The starting design was a 92-residue minibinder, modelled with an early loop and its first two helices lying against the archaeal large ribosomal subunit protein eL33. All structures and binding outcomes described here came from computation, and none was measured.

Target sequence: MKGIILNYARGKHNQRNHHMLIEIEGVKSREEASRFIGRKVIWKSKTGKKIMGKIVKPHGEKGVVRARFDIGLPGQALGDEVLIR

Starting binder: DEEEEGFYGGMDREDQEDMLEALAELAEKGRDDILRDTLGNLSREDLERAKRVILEQKRLRKRNGSVSRKTLRRMFRMLYEARKRAEEAAEQ

A model of the two together, with the target as the first chain:
């Protein structure tokens, strides 16, 4: 399952860029997006570095979710694909 | 402590509160089909217990303004253990 990193999603209490909004391929509603809560997401850099994260909640009424990554993603990740397991 | 929560671990308190709210929304809307799949295809008994715990914690959070980190970790550990039970049952 794939998704596209849309943008950073800021947390309420920290300045780290650990949270991202992800559009999930083929998902068009909040209820369908809810099935992904807790699932792992993986971003791979062009050099093969992997940064792992987890989906926290649906964002909005379509196929977008908020995910927390173990470390903040670089700006180059915007627009990149992620693998959702 | 992430080991105790397994699938739900590795997140801060705010993230776990966000997860709680999202799971509670499914329970409130009567979407047991989606909630069950989301939680790991729980048995009926475990699903009903999970729903009660999730909705109770949301109710308390609404009244108290927050949920303690200890309480959230206990809830998510229970959910993880229920998920493990469902996985073990499916292997038999």
């Amino acid at each position: 399952m794939k998704g596209i990193i849309l943008n950073y999603a800021r947390g309420k209490h920290n300045q780290r860029n650990h949270h991202m909004l992800i559009e999930i391929e083929g998902v068009k509603s909040r209820e369908e997006a809810s099935r992904f809560i807790g699932r792992k997401v993986i971003w791979k850099s062009k050099t093969g570095k992997k940064i792992m994260g987890k989906i926290v909640k649906p964002h909005g009424e379509k196929g977008v979710v908020r995910a927390r990554f173990d470390i903040g993603l670089p700006g180059q990740a915007l627009g990149d694909e992620v693998l959702i397991r | 402590d992430e080991e105790e929560e397994g699938f739900y671990g590795g997140m801060d308190r705010e993230d776990q509160e966000d997860m709680l709210e999202a799971l509670a929304e499914l329970a409130e809307k009567g979407r047991d089909d989606i909630l069950r799949d989301t939680l790991g295809n729980l048995s009926r008994e475990d699903l009903e217990r999970a729903k009660r715990v999730i909705l109770e914690q949301k109710r308390l959070r609404k009244r108290n303004g927050s949920v303690s980190r200890k309480t959230l970790r206990r809830m998510f550990r229970m959910l993880y253990e229920a998920r493990k039970r469902a996985e073990e049952a499916a292997e038999q």

The binder's loop made backbone hydrogen bonds from G6, F7 and G9 to target K54, while binder M11 rested on target K54 and V56. From helix 1, D15 engaged target H19 and R68, D18 lay against target K57, M19 covered target I37 and V56, and E25 paired with target R30. Farther along, binder R31, I34, D37 and T38 met the target helix carrying E31, S34 and R35.

Trial 1 changed G to M at position 6, M to L at position 11 and T to V at position 38. Following these edits, the binder was predicted to bind more strongly. Binder M6 kept the backbone bond to target K54, and L11 packed on target V56 and R68. Binder V38 gave up threonine's hydrogen bond to the backbone of target S34 and settled against target R35 and I37. Binder E5 and D33 also gained salt bridges to target K40 and R35, respectively. Better nonpolar packing may have helped, though no single edit could take the credit. All three were carried forward in the current lead.

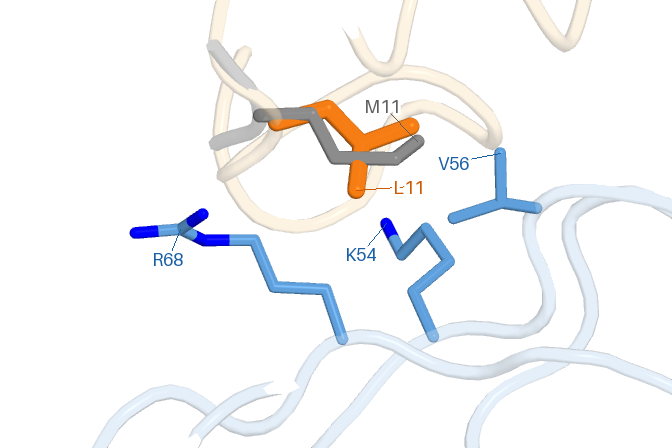
M to L at position 11 beside target K54, V56 and R68, with the old side chain gray, the new one orange and target residues blue. Dashes in these pictures mark polar contacts in a single prediction; the discussion ignores those that don't recur across predictions.

Trial 2 combined I to V at position 34, T to S at position 71 and A to M at position 82. In summary, predicted binding stayed about level. The shorter V34 still touched target S34 and R35 but no longer reached target E31, whose salt bridge passed from binder R31 to binder K29. Positions 71 and 82, in helix 4, had no consistent contact with the target before or after. The current lead stayed in place.

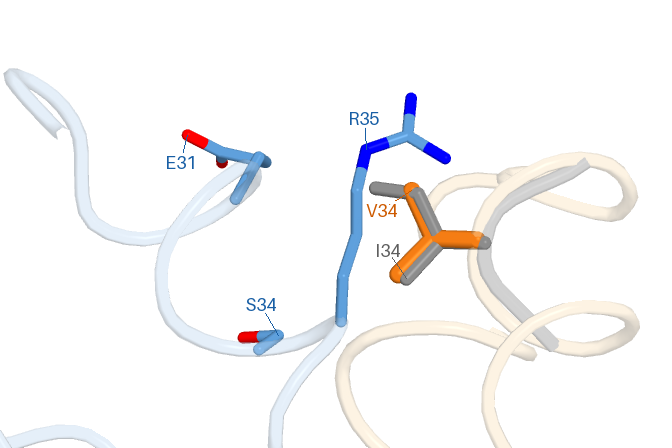
I to V at position 34, with target E31, S34 and R35.

Trial 3 changed E to P at position 25, in helix 1. This variant behaved as an improved binder in the predictions. The salt bridge to target R30 disappeared, as did the one from binder E5 to target K40, and proline made no lasting contact of its own. Elsewhere, binder F7 regained its backbone bond to target K54, and binder D12 and E14 picked up target H13. Proline tends to bend a helix and might have reseated this one, but the local contacts did not explain the gain. This variant became the current lead.

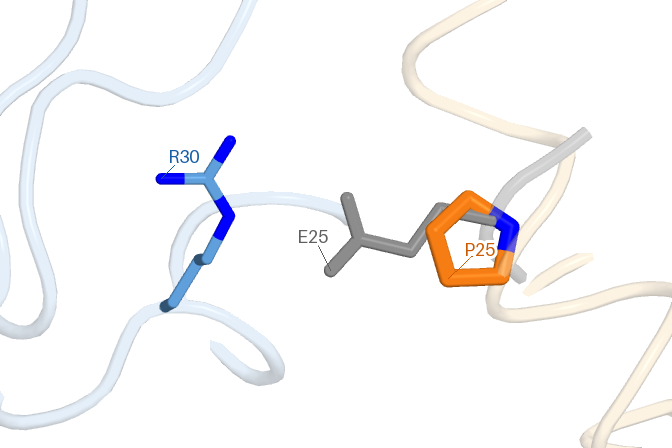
E to P at position 25, with target R30.

Trial 4 changed D to N at position 18. The resulting complex was predicted to be looser than with the current lead. Binder D18 had packed against target K57 and formed a salt bridge with it, whereas N18 only grazed target V56 and K57. The contacts with target H13 also went. Asparagine is nearly the same size as aspartate but neutral, so the missing charge was the likeliest cause. The edit was dropped.

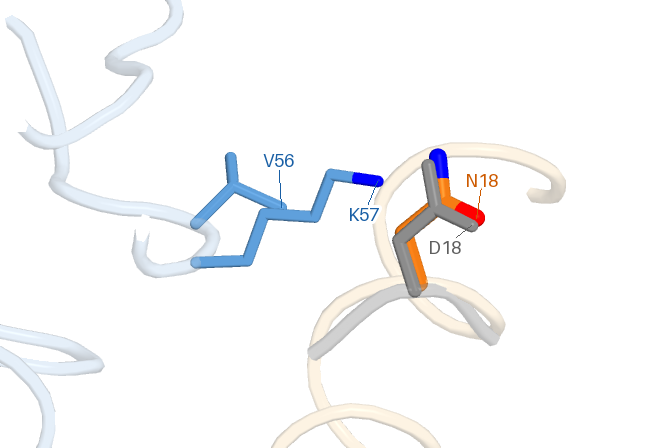
D to N at position 18, with target V56 and K57.

Trial 5 made E to R at position 14, M to L at position 19 and D to N at position 37. Introducing them sharply decreased predicted affinity, and no reliable bound arrangement emerged. In the current lead, binder E14 touched target H13, M19 packed on target I37, K54 and V56, and D37 paired with target R35. Removing acids and adding arginine plausibly suited this basic surface poorly, but there were no new contacts to read. None of the edits was kept.

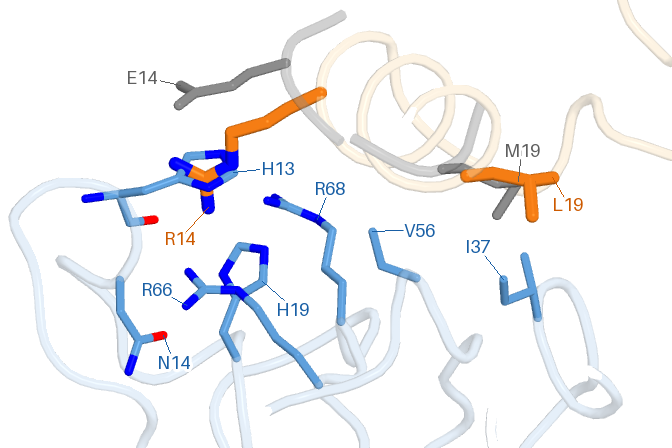
M to L at position 19 and E to R at position 14, laid onto the earlier design's pose, with target residues including H13, I37 and V56.

Trial 6 brought together M to I at position 6, D to T at position 18 and R to K at position 31. Engineered into the current lead, they loosened predicted binding. Binder I6 preserved the backbone bond to target K54, although neighboring F7 lost its own, and binder K31 still paired with target E31. Binder T18 packed on target V56 and K57 but could not form the salt bridge. That echoed trial 4 and made position 18 the main suspect. The set was discarded.

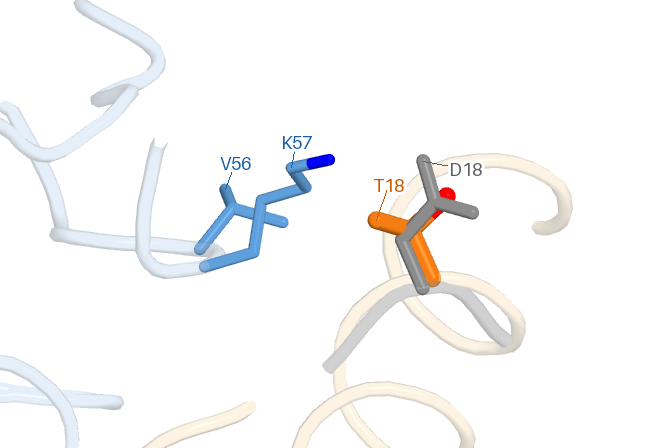
D to T at position 18, with target V56 and K57.

Trial 7 changed E to N at position 14, D to Y at position 18 and R to N at position 31. Following these edits, the binder was expected to bind far more weakly, and it could not be placed on the target with confidence. The edits removed the side chain touching target H13 and the charges that had paired with target K57 and E31. Tyrosine's bulk may have added to the cost. The current lead was retained.

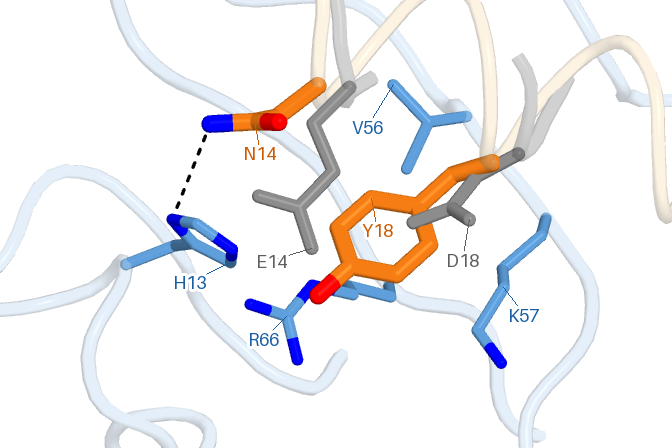
D to Y at position 18 and E to N at position 14, with target H13, V56, K57 and R66.

Trial 8 tested F to L at position 7, D to S at position 12 and I to V at position 34. The direction of predicted binding was downward. Binder L7 kept the backbone bond to target K54 but lost the ring's packing on target G38. Binder S12 gave up the hydrogen bond to target H13 and the salt bridge to target R68, and V34 packed only on target R35. Since valine had been tolerated in trial 2, the loop edits seemed more likely to be responsible. Nothing was carried forward.

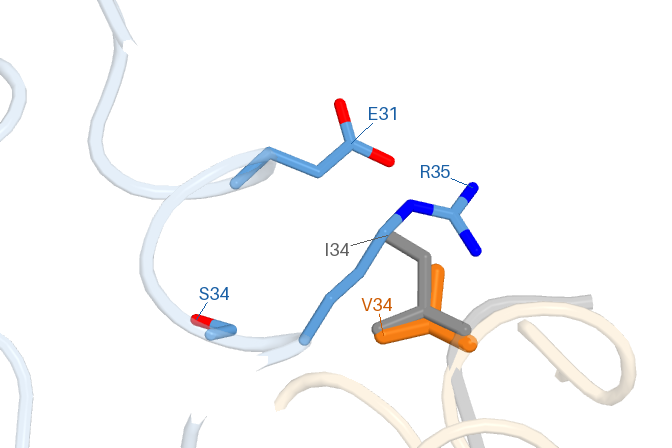
I to V at position 34, shown against target E31, S34 and R35.

Trial 9 changed M to I at position 19. The variant behaved as a weaker binder in the modelling. Binder I19 still packed on target I37 and V56 but no longer on K54, and binder F7 came off target G38. Both amino acids are hydrophobic, so shape probably mattered: methionine's long, flexible chain can spread across a patch that a shorter, branched one only partly covers. Methionine stayed.

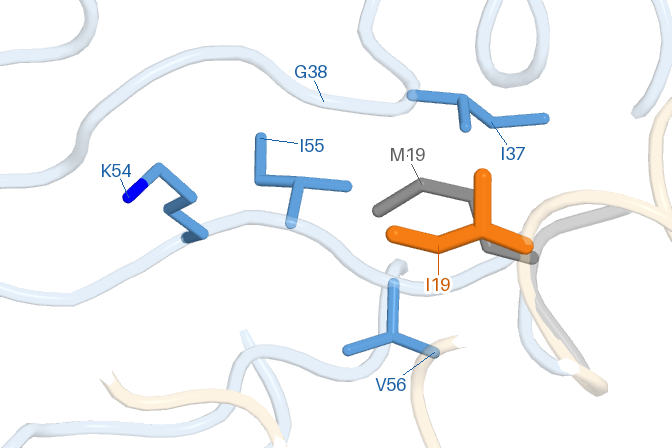
M to I at position 19, with target I37, G38, K54, I55 and V56.

Trial 10 combined L to M at position 11, M to L at position 19 and P to E at position 25. This complex was predicted to be much looser than with the current lead. Binder M11 touched target V56 instead of K54 and R68, and L19 only brushed target I37 and V56. Binder E25 restored the salt bridge to target R30, while the contacts with target H13 and the bond from binder F7 to target K54 vanished. The recovered ion pair apparently could not offset poorer central packing. The edits were set aside.

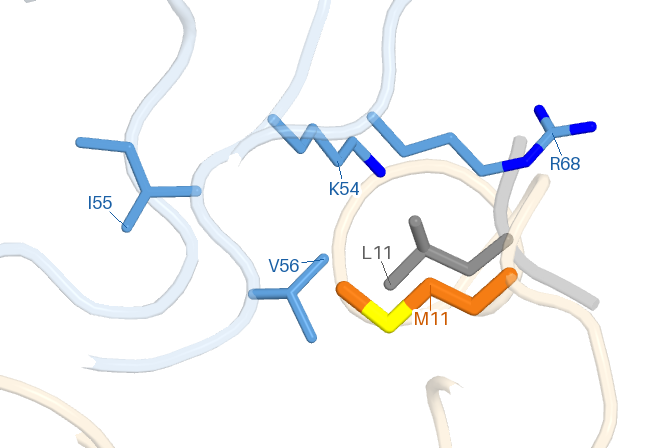
L to M at position 11, with target K54, I55, V56 and R68.

Trial 11 changed M to A at position 6. Introducing it left predicted affinity about unchanged. Both residues bonded to target K54 through the backbone, which presumably made the long side chain dispensable. Binder D12 and E14 let go of target H13 at no evident cost, suggesting that those contacts were secondary. The current lead kept its methionine.

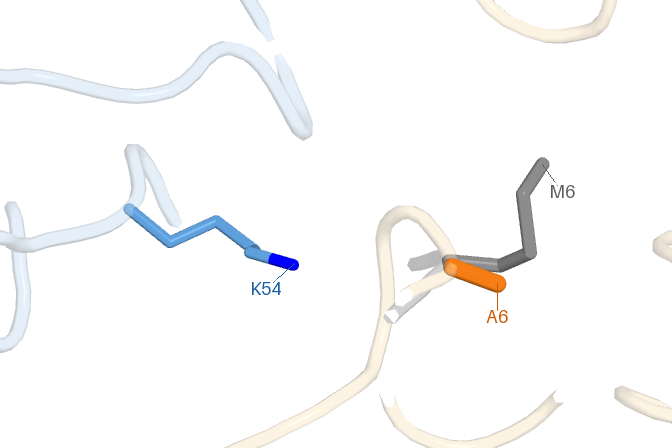
M to A at position 6, with target K54.

Trial 12 changed I to S at position 34, in helix 2. In the current lead, this edit loosened modelled binding. Isoleucine had packed on target E31, S34 and R35, and serine replaced that with a hydrogen bond to R35. Binder E14 found a salt bridge to target K12, but binder F7 lost its bond to target K54. Together with the valine in trial 2, this suggested a need for some nonpolar bulk here. The edit was not kept.

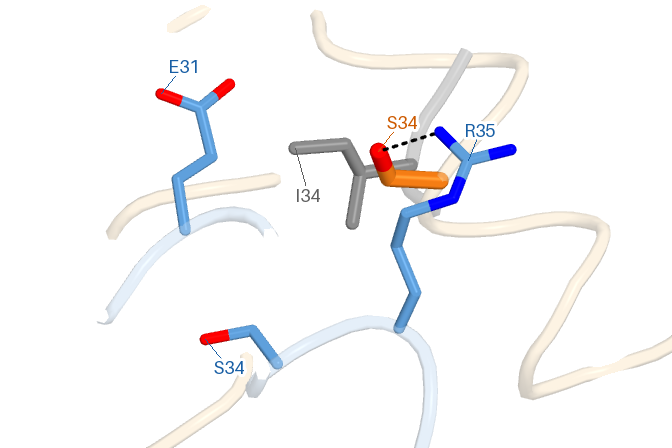
I to S at position 34, with target E31, S34 and R35.

Trial 13 made D to S at position 12, D to E at position 18 and M to Q at position 19. With these edits, the binder was predicted to bind much more weakly. Binder S12 lost its hold on target H13 and R68. The longer E18 still lay on target K57 but formed its salt bridge with target R66. Binder Q19 packed on target I37 and V56 and bonded to the backbone of target I55, while binder D15 left target H19. Keeping a charge at 18 and a similar length at 19 was not enough in this combination, which was dropped.

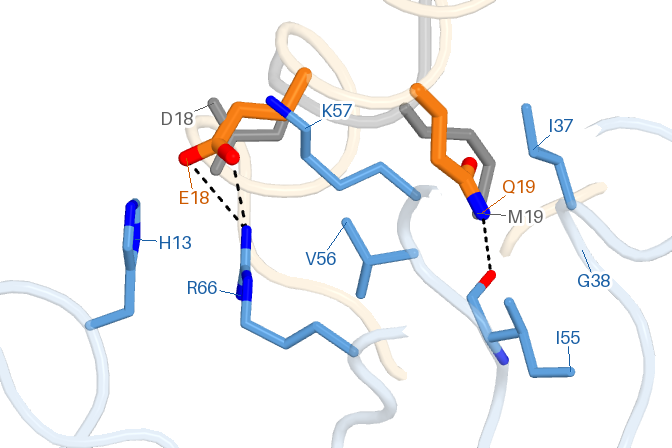
M to Q at position 19 and D to E at position 18, with target residues including I37, I55, V56, K57 and R66.

Trial 14 changed M to R at position 6, A to I at position 22 and L to F at position 23. Predicted binding went steeply downward, with no trustworthy model of the complex. In the current lead, binder A22 sat against target K57 and L23 against target I37. Larger side chains may have crowded helix 1 off the surface, and arginine near target K54 may have added repulsion, but these effects could not be separated. The current lead remained.

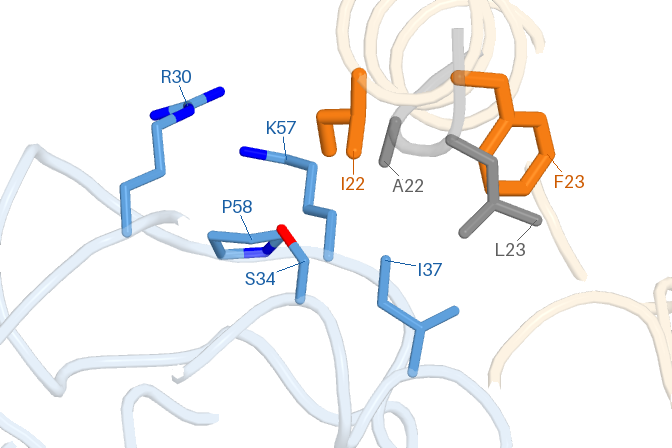
A to I at position 22 and L to F at position 23, with target R30, S34, I37, K57 and P58.

Trial 15 changed L to E at position 11. The variant was predicted to be a compromised binder. Leucine had packed on target K54 and R68, yet glutamate held on to neither despite its complementary charge. The backbone bonds from binder F7 and G9 to target K54 also disappeared. Lysine and arginine have long hydrocarbon stems, and leucine probably anchored the loop against those. The edit was discarded.

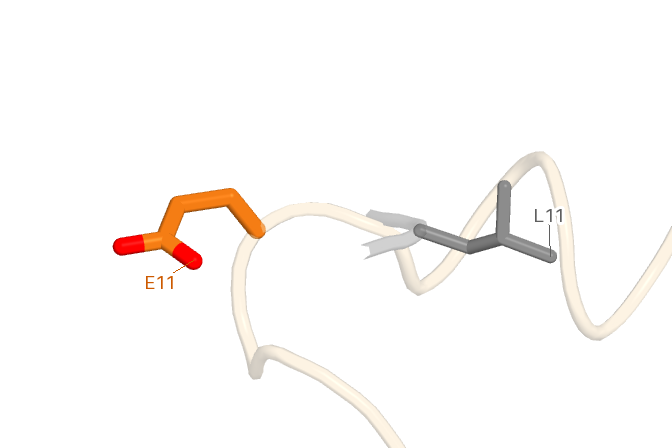
L to E at position 11, with the old binder laid onto the new pose and no target residue close enough to draw.

Trial 16 combined E to H at position 5, L to E at position 11 and M to R at position 19. The complex was expected to be far looser than with the current lead. Position 5 had no persistent contact either way, and binder E11 only skimmed target R68. Binder R19 still covered target I37, K54 and V56, but brought a positive charge close to that lysine. Binder M6 and F7 lost their bonds to it as well. Repulsion may have compounded the loss of leucine seen in trial 15. These edits were not adopted.

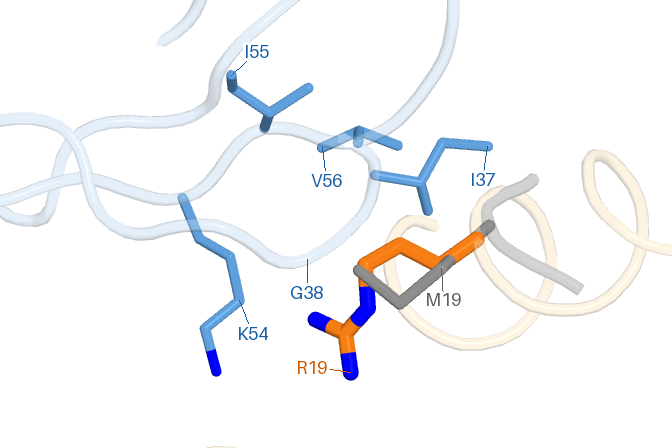
M to R at position 19, with target I37, G38, K54, I55 and V56.

The best design overall was the one from trial 3, carrying M6, L11, P25 and V38. It was predicted to bind far more strongly than the start, with a confidently modelled interface.

Final binder: DEEEEMFYGGLDREDQEDMLEALAPLAEKGRDDILRDVLGNLSREDLERAKRVILEQKRLRKRNGSVSRKTLRRMFRMLYEARKRAEEAAEQ

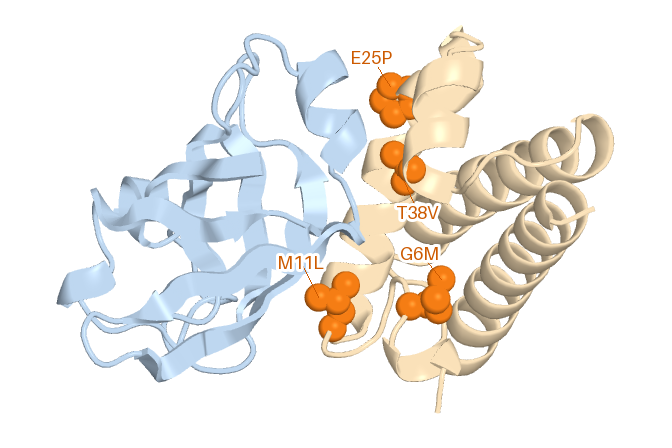
The whole final complex, with the target pale blue, the binder pale orange and side chains that differ from the start as orange spheres.

For this target, the predictions favored well-fitted nonpolar side chains surrounded by acids. On the binder, that meant methionine at 19 over target I37, K54 and V56, leucine at 11 to support the loop's backbone bonds to target K54, and isoleucine or perhaps valine at 34 against the target helix. Aspartate at 18, facing target K57, was the best-supported charge. Binder D12 and D15 paired with target R68, and D33 and D37 with target R35, though none was tested alone. Position 6 accepted alanine, and proline was preferred to glutamate at 25 despite the lost salt bridge.

The predictions argued against a neutral residue at 18, glutamate at 11, serine at 34 and replacing methionine at 19, even with another hydrophobic residue. Less certainly, since these edits came in groups, they also argued against replacing F7, adding bulk at 22 and 23, and bringing new positive charges near the target's lysines and arginines.